Substitutions in a minibinder against a bacterial nuclear transport factor 2 family protein

The target is a bacterial protein of the nuclear transport factor 2 family.

Target sequence: MQATNERSDHLVALSHRLSVLEAEAAARRVMSRYMSLCDVPAPADADAYELEALFAHDAVWEGVGGLYASSFGKHIGPLAIGAFLRSYLPPSAHFRRNVHFLTSESLDAQPARVNGHWIMQQVSTYADGGSEWISARLAVVLVRHSDGRWLIREFRTERLASLPLAAQEAA

Starting binder sequence: MPSDEPSPPFAEMLRRYARGARSGKITKSDIRELARSYYDADGKLSLDPDDPDDRLLGAFVAEVLD

The two are predicted to dock like this:
Amino acid sequence: MQATNERSDHLVALSHRLSVLEAEAAARRVMSRYMSLCDVPAPADADAYELEALFAHDAVWEGVGGLYASSFGKHIGPLAIGAFLRSYLPPSAHFRRNVHFLTSESLDAQPARVNGHWIMQQVSTYADGGSEWISARLAVVLVRHSDGRWLIREFRTERLASLPLAAQEAA
Amino acid sequence: MPSDEPSPPFAEMLRRYARGARSGKITKSDIRELARSYYDADGKLSLDPDDPDDRLLGAFVAEVLD
Repeated sequence: MQATNERSDHLVALSHRLSVLEAEAAARRVMSRYMSLCDVPAPADADAYELEALFAHDAVWEGVGGLYASSFGKHIGPLAIGAFLRSYLPPSAHFRRNVHFLTSESLDAQPARVNGHWIMQQVSTYADGGSEWISARLAVVLVRHSDGRWLIREFRTERLASLPLAAQEAA
Repeated sequence: MPSDEPSPPFAEMLRRYARGARSGKITKSDIRELARSYYDADGKLSLDPDDPDDRLLGAFVAEVLD
């Protein structure tokens, strides 16, 4: 009787721990995919509607801090967020190349919610010939939708630093 | 100041969704879910008539989502 109750409690605890680990893995997959879809060039397998579909219907994407609050502003909902992000993606000529790296990951996960923080690194080459290395702090909330998908609910980015890079001379 | 015409990225996005709906690559239901933040608590479109992007969204909903 008591051993059976302890086995049941153990199985419940293991199930909860598994759910938390699955939430962490899902958050990492969504954030890695978000960054890839924002790269220039994007992955060859990118679906034309995939970027917007990563966001919850009430999602907030927001630049914070001195520079990004004014330059990026705040966008609500997948359509507005998508329109804003895609203004930097082809056919826009803003970036000639843009590569994102997620580093310094810190996750606080529950079965249906993840609060995540990263330092994002970005190497950008612009259509006008300039290049720079940018670092930004990300604060992101992801939630599990009732259909099992994990979606970005809050995305806040703050520029920490930038370093101009020397232009690569053409051969 | 603010342009009276829709912004290019927003118009381009709506054209992509219209093409996707016509080709079956994305469903009308999926598009409505992505646009849900533009609806009020009563389920009606809550658009700013002075915002060119909102006017374009209104036309898109009427023509594509019915």

All structures and binding outcomes described here were predicted by computation, and none was measured.

Mutant 1. Y38W enlarged a ring in the binder's second helix, where Tyr38 rested against the target's Leu79. The mutant came out behind in the prediction, leaving the starting design as the incumbent, the best design so far. It could not be placed reliably on the target. Tryptophan's double ring may fit poorly in a space suited to tyrosine.

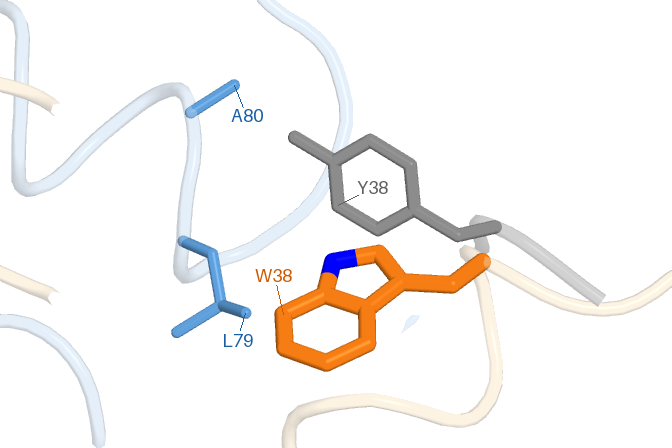
Y38W overlaid on the earlier pose near Leu79 and Ala80, with the old side chain in gray, the new one in orange and target residues in blue. Each close-up shows one of several predicted models, with close polar atoms joined by dashes; some don't hold up in repeat predictions, and the text doesn't count them.

Mutant 2. S37D put a negative charge on the same helix, where Ser37 only grazed the target's His57, Ile76 and Gly77. It scored below the incumbent and was dropped. Its binding position was uncertain, but a carboxylate is costly to shield from water, and the target's nearby Asp58 may have repelled it.

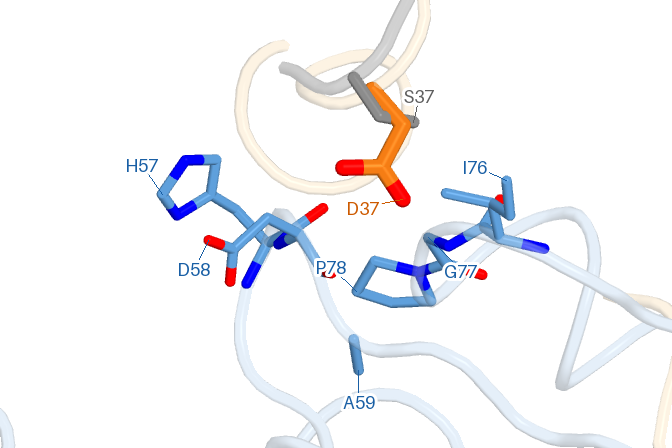
S37D overlaid on the earlier pose, near target residues including His57, Asp58, Ile76 and Gly77.

Mutant 3. L34K replaced a second-helix leucine that lay against the target's Glu52, Pro78 and Leu79. This mutant came out far ahead in the prediction and became the incumbent. Lys34 kept all three neighbors and added Ala53, while the binder's Lys25 gained contact with the target's Tyr49. Lysine probably suits this mixed surface because its carbon chain can cover nonpolar residues while its positive tip sits near acidic Glu52, although no salt bridge was modelled.

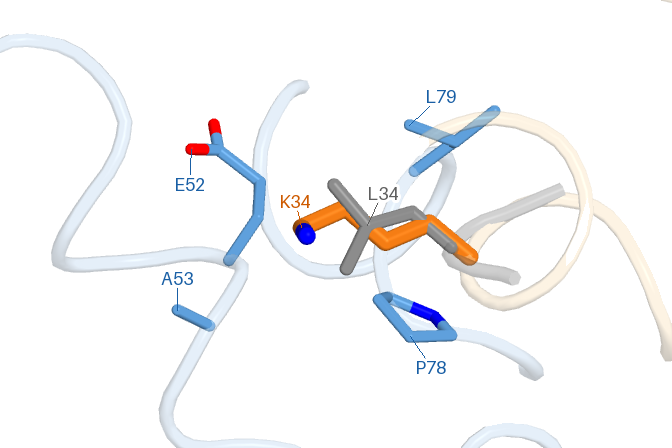
L34K beside the target's Glu52, Ala53, Pro78 and Leu79.

Mutant 4. R16Q altered a well-connected residue in the binder's first helix. Arg16 formed a salt bridge with the target's Glu52, hydrogen-bonded to the Ala48 backbone and made a backbone hydrogen bond with Tyr49. It also leaned on Tyr49 and Arg86, despite the latter's like charge. The mutant scored far below the incumbent, so Arg16 stayed. No dependable arrangement of the complex emerged. Shorter, neutral glutamine presumably could not span the same surface, though which lost interaction mattered most is unclear.

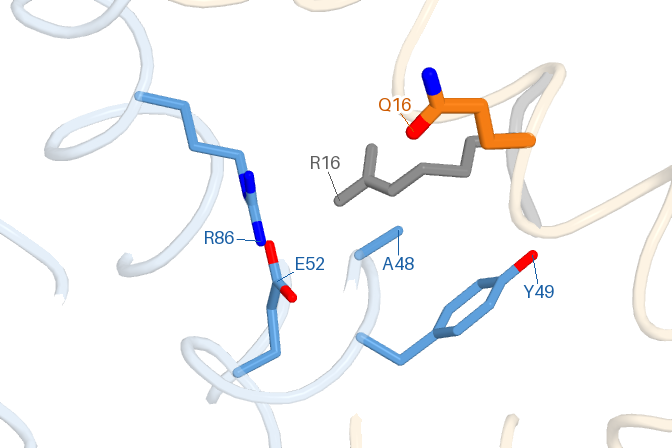
R16Q overlaid on the earlier pose, with the target's Ala48, Tyr49, Glu52 and Arg86.

Mutant 5. L57A trimmed a leucine in the binder's third helix that had only marginal contact with the target's Leu79. The prediction put it far behind, and it was discarded. The model could not settle on a binding position. So faint a contact hardly explains the loss; Leu57 may instead help hold the binder's helices together.

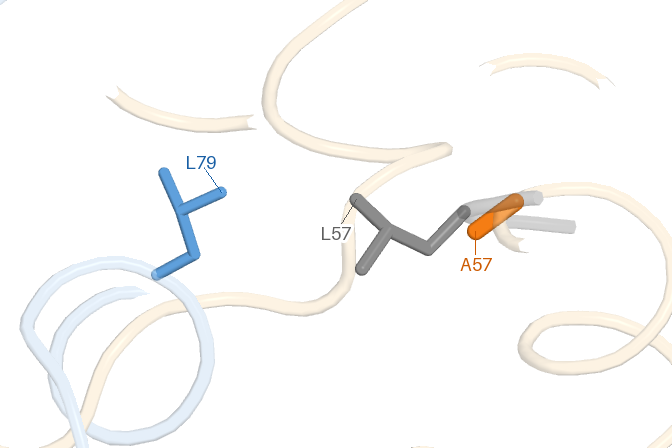
L57A overlaid on the earlier pose, near the target's Leu79.

Mutant 6. A35I added bulk to the second helix, where Ala35 just brushed the target's Leu79. It scored far below the incumbent and was not kept. With the complex poorly defined, the cause is a guess: branched isoleucine may crowd either Leu79 or the binder's own core. A light contact need not mean there is room to fill.

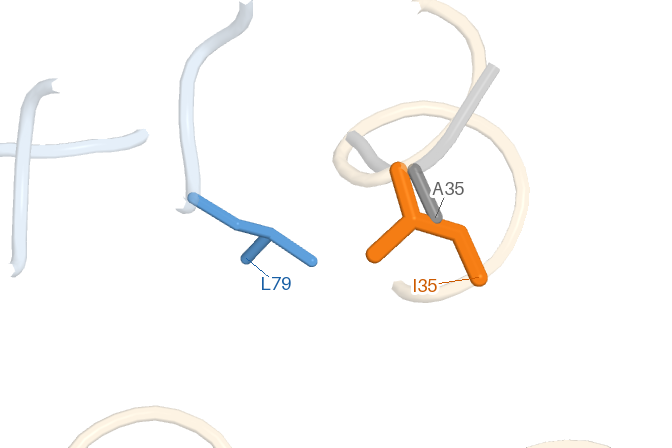
A35I overlaid on the earlier pose, near the target's Leu79.

Mutant 7. K34R exchanged one positive side chain for another at the position touching the target's Glu52, Ala53, Pro78 and Leu79. Arginine came out ahead in the prediction and was carried forward. Arg34 kept the last three contacts and hydrogen-bonded to the backbone of the target's Tyr49, while its Glu52 contact and the binder's Lys25 contact with Tyr49 lapsed. Arginine's longer reach and broad hydrogen-bonding tip probably supplied a better anchor.

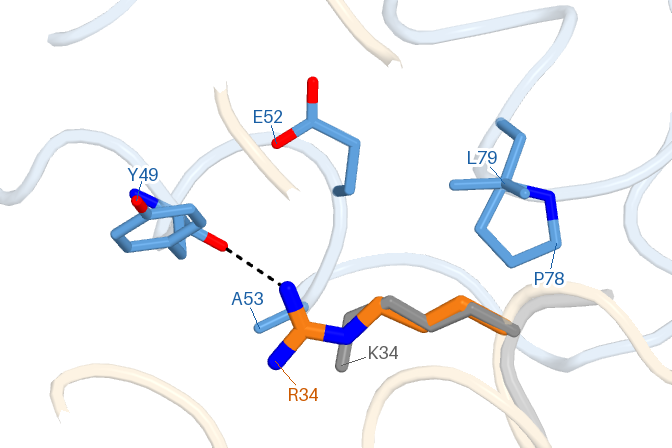
K34R among the target's Tyr49, Glu52, Ala53, Pro78 and Leu79.

Mutant 8. R36L made a second-helix position nonpolar, replacing an arginine that lay against the target's His57 and hydrogen-bonded to it. The result scored far below the incumbent, which kept its place. Leu36 found no lasting partner, and the binder shifted. Its Met13 lost the target's Ala83, and its Arg16 lost both the Glu52 salt bridge and the Arg86 contact. A long, polar side chain here may help set the orientation of the whole binder.

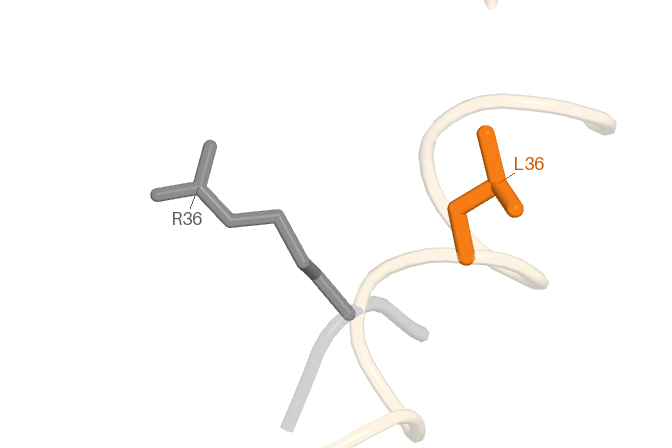
R36L with the old binder overlaid on the new pose, and no target residue close enough to be drawn.

Mutant 9. R34V shortened the binder side chain that bonded to the target's Tyr49 backbone and covered Ala53, Pro78 and Leu79. Valine came out behind in the prediction, and arginine was retained. Val34 still met Pro78 and Leu79 but reached neither Ala53 nor Tyr49. It apparently served the nonpolar part of the site while leaving the polar part unanswered.

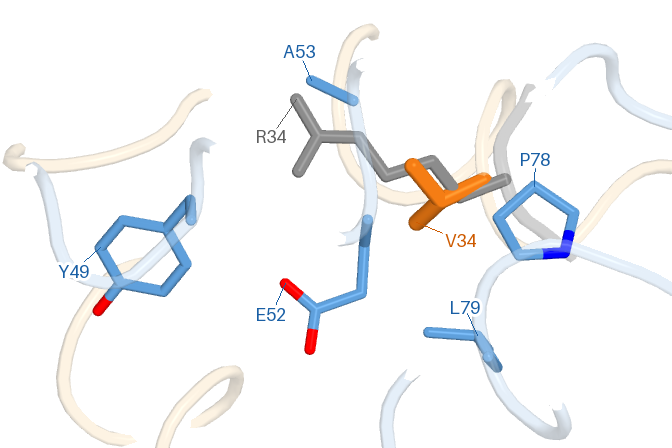
R34V with the target's Tyr49, Glu52, Ala53, Pro78 and Leu79.

Mutant 10. Y17W changed a first-helix tyrosine that nestled against the target's Tyr49, Glu52 and Leu79 and hydrogen-bonded to Glu52. It scored far below the incumbent and was set aside. Its placement on the target was unreliable. Tyrosine offers a flat ring for packing and a hydroxyl for the acid, and the larger tryptophan probably could not reproduce that geometry.

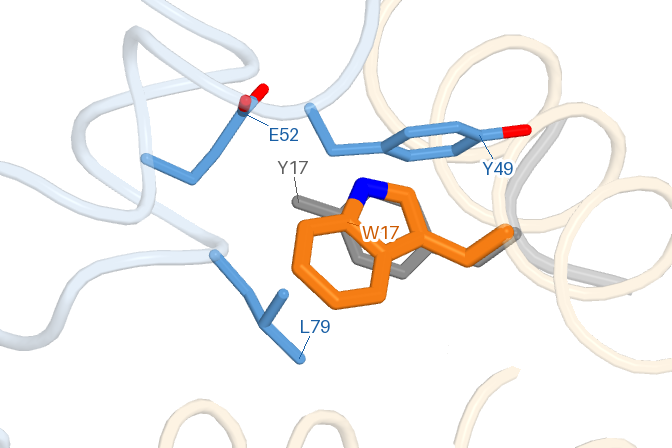
Y17W beside the target's Tyr49, Glu52 and Leu79.

Mutant 11. L57K introduced a charge in the binder's third helix, at the leucine that skimmed the target's Leu79. In the prediction it came out far behind, so Leu57 remained. Again there was no trustworthy binding position. Alanine removed bulk and lysine added charge, and the two results together suggest that this position needs a sizeable hydrophobic residue, perhaps to support the fold.

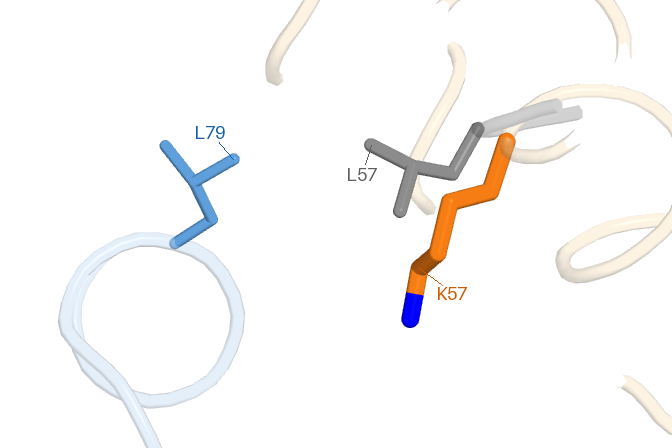
L57K overlaid on the earlier pose, near the target's Leu79.

Mutant 12. Y38F removed only the hydroxyl from the binder tyrosine resting on the target's Leu79. The mutant scored below the incumbent and went no further. Phe38 still touched Leu79, and the binder's Lys25 regained the target's Tyr49, but the binder's Phe10 lost Leu79 and Ala83. The hydroxyl had no modelled bond to the target, so its role may be indirect, helping to position the first helix. Tryptophan also lacks that group.

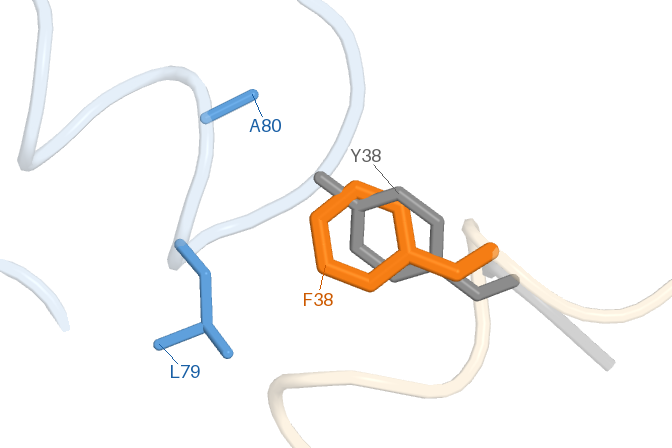
Y38F near the target's Leu79 and Ala80.

Mutant 13. S37T added a methyl group to the binder serine at the fringe of the target's His57, Ile76 and Gly77. It came out about level in the prediction, and the incumbent stood. Thr37 made firmer contact with Gly77, while the binder's Arg36 lost its hydrogen bond to His57. The changes may have offset each other, or both may matter little. Given the aspartate result, a small neutral residue seems to suit this position.

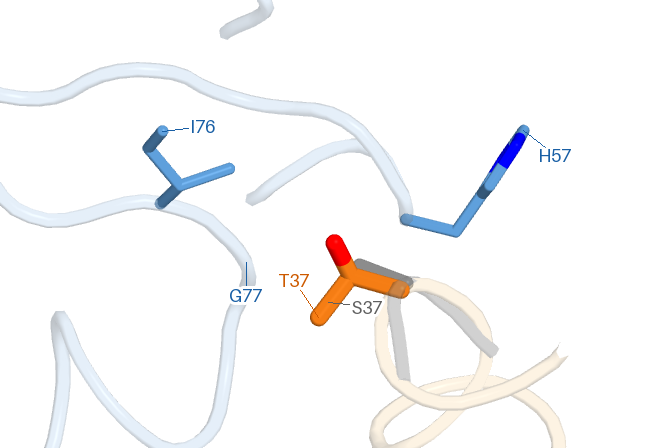
S37T beside the target's His57, Ile76 and Gly77.

Mutant 14. R34F put an aromatic ring in place of the binder arginine that linked the target's Tyr49 backbone with Ala53, Pro78 and Leu79. It scored far below the incumbent, and Arg34 was kept. The model gave no convincing complex. Phenylalanine cannot donate the hydrogen bond, and its rigid bulk may explain why it fared worse than valine.

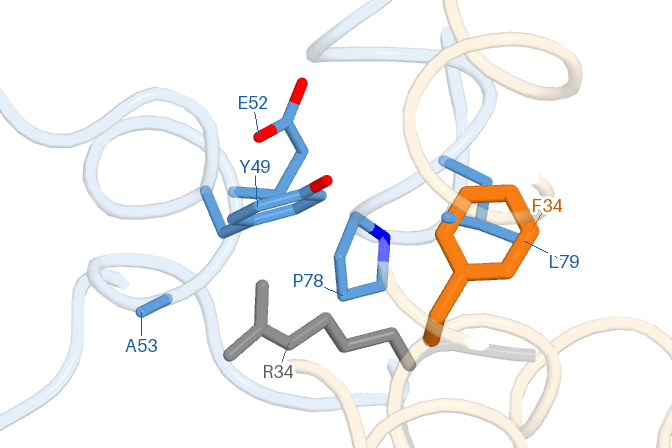
R34F overlaid on the earlier pose, with the target's Tyr49, Glu52, Ala53, Pro78 and Leu79.

Mutant 15. M13R placed a charged side chain in the first helix, where Met13 covered the target's Leu79 and Ala83. The prediction left it far behind the incumbent, and it was rejected. Its binding position was unresolved. Arginine would probably have buried a charge against nonpolar residues, close to the target's positive Arg86.

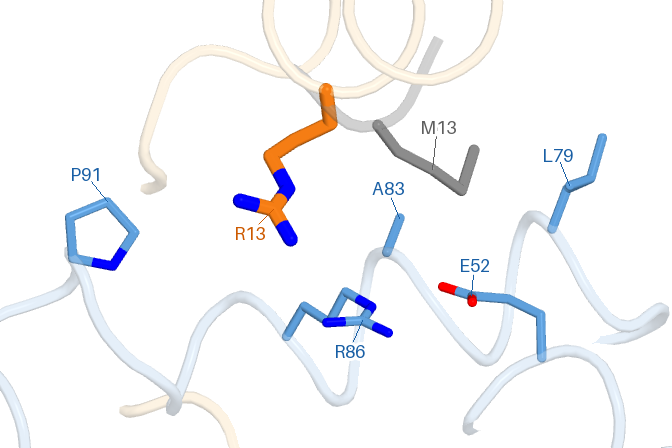
M13R overlaid on the earlier pose, near target residues including Leu79, Ala83 and Arg86.

Mutant 16. R34M offered a long, flexible but uncharged side chain where the binder's arginine met the target's Tyr49 backbone, Ala53, Pro78 and Leu79. Methionine scored far below arginine and was not adopted. The modelled complex was too uncertain to interpret. Length alone was evidently insufficient, which points to a positive, hydrogen-bonding tip as the advantage of lysine and arginine. The contacts do not explain why methionine fared worse than valine.

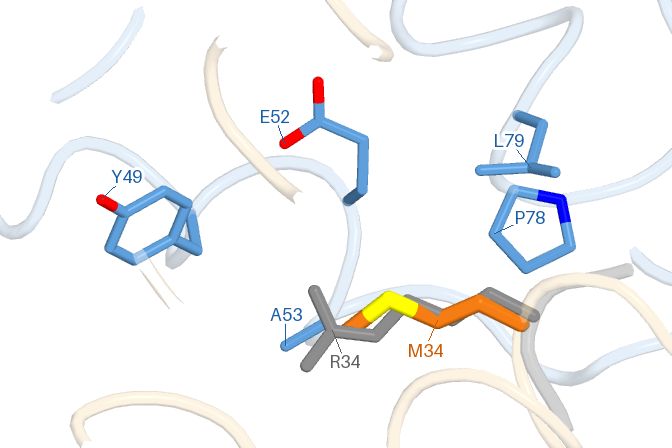
R34M with the target's Tyr49, Glu52, Ala53, Pro78 and Leu79.

Mutant 17. K25E reversed a charge in a binder loop, where Lys25 made only glancing contact with the target's Tyr49. The prediction was essentially unchanged, so the substitution was not carried forward. Glu25 settled against Tyr49, and the binder's Arg16 picked up a contact with the target's Ala48. This peripheral position is probably exposed enough to accept either charge, and the added contacts brought no clear benefit.

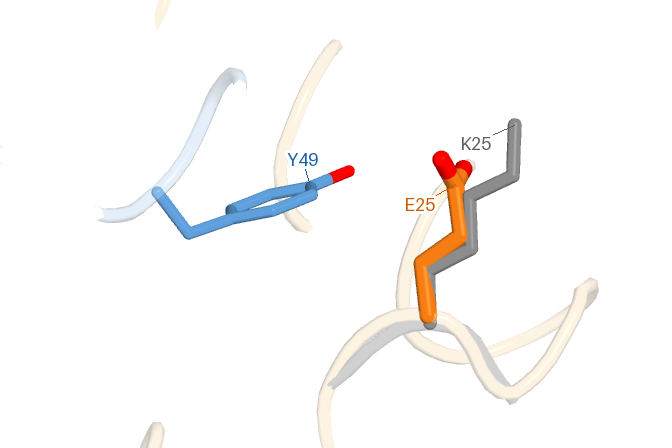
K25E beside the target's Tyr49.

Mutant 18. M13L swapped one hydrophobic side chain for another at the first-helix position over the target's Leu79 and Ala83. It came out ahead in the prediction and became the incumbent. Leu13 kept both contacts, although the binder's Arg16 lost its salt bridge to Glu52 and its hydrogen bond to the Ala48 backbone. The contacts alone do not explain the gain. Leucine is less flexible than methionine and favors helices, so it may cover the same patch at a smaller cost in ordering.

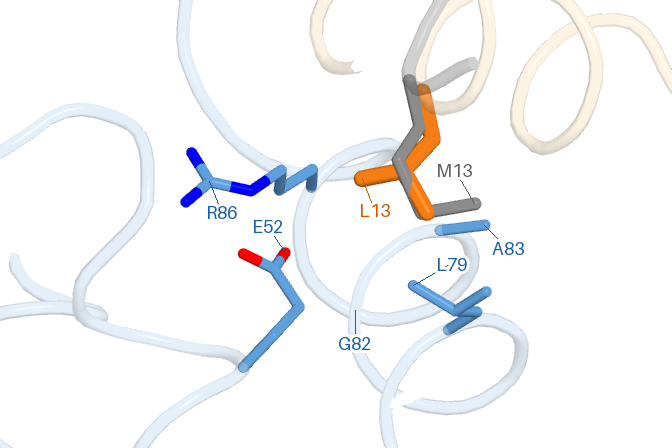
M13L near the target's Glu52, Leu79, Gly82, Ala83 and Arg86.

The best design overall carried M13L/L34R, with position 34 reaching arginine by way of lysine. It scored far above the starting design, and its interface was predicted with confidence.

Final binder sequence: MPSDEPSPPFAELLRRYARGARSGKITKSDIRERARSYYDADGKLSLDPDDPDDRLLGAFVAEVLD

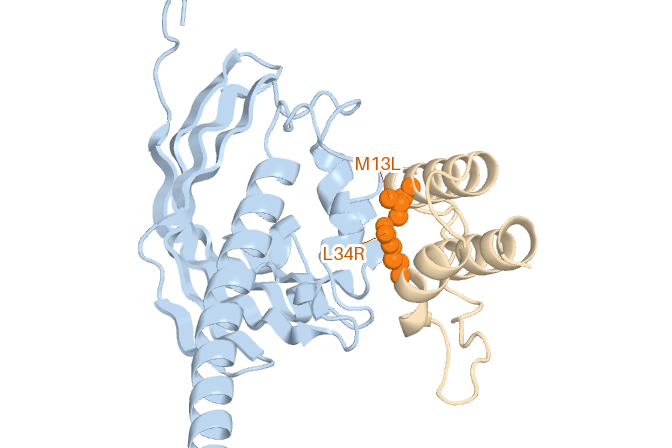
The final complex, with the target in pale blue, the binder in pale orange and the side chains that differ from the start as orange spheres.

The predictions favor a binder that covers the target's nonpolar patch around Leu79 and Ala83 with well-fitted hydrophobic side chains. The binder's Phe10 and Leu13 did this, with Pro9 extending the contact to the target's Ser87. At position 13, leucine was preferred to methionine, and arginine was strongly disfavored.

Around the target's Tyr49 and Glu52, the predictions favor side chains that combine packing with a polar end. The binder's Tyr17 bonded to Glu52, and its Arg34 crossed Pro78 and Leu79 to reach the Tyr49 backbone. Position 34 did best with a long, positive residue. Arg16 was preferred to glutamine, though its salt bridge appeared dispensable, and it joined the binder's Gly20 and Ile26 in holding Tyr49. Arg36 was preferred to leucine beside the target's His57, even though the final design kept only a packing contact there.

Binder positions with little direct contact also mattered, with the predictions favoring alanine at 35, tyrosine at 38, leucine at 57 and a small neutral residue at 37, while position 25 accepted either charge. They argue against extra bulk at 17, 35 and 38, charge at 13 and 57, an acid at 37, and purely nonpolar side chains at 34 and 36.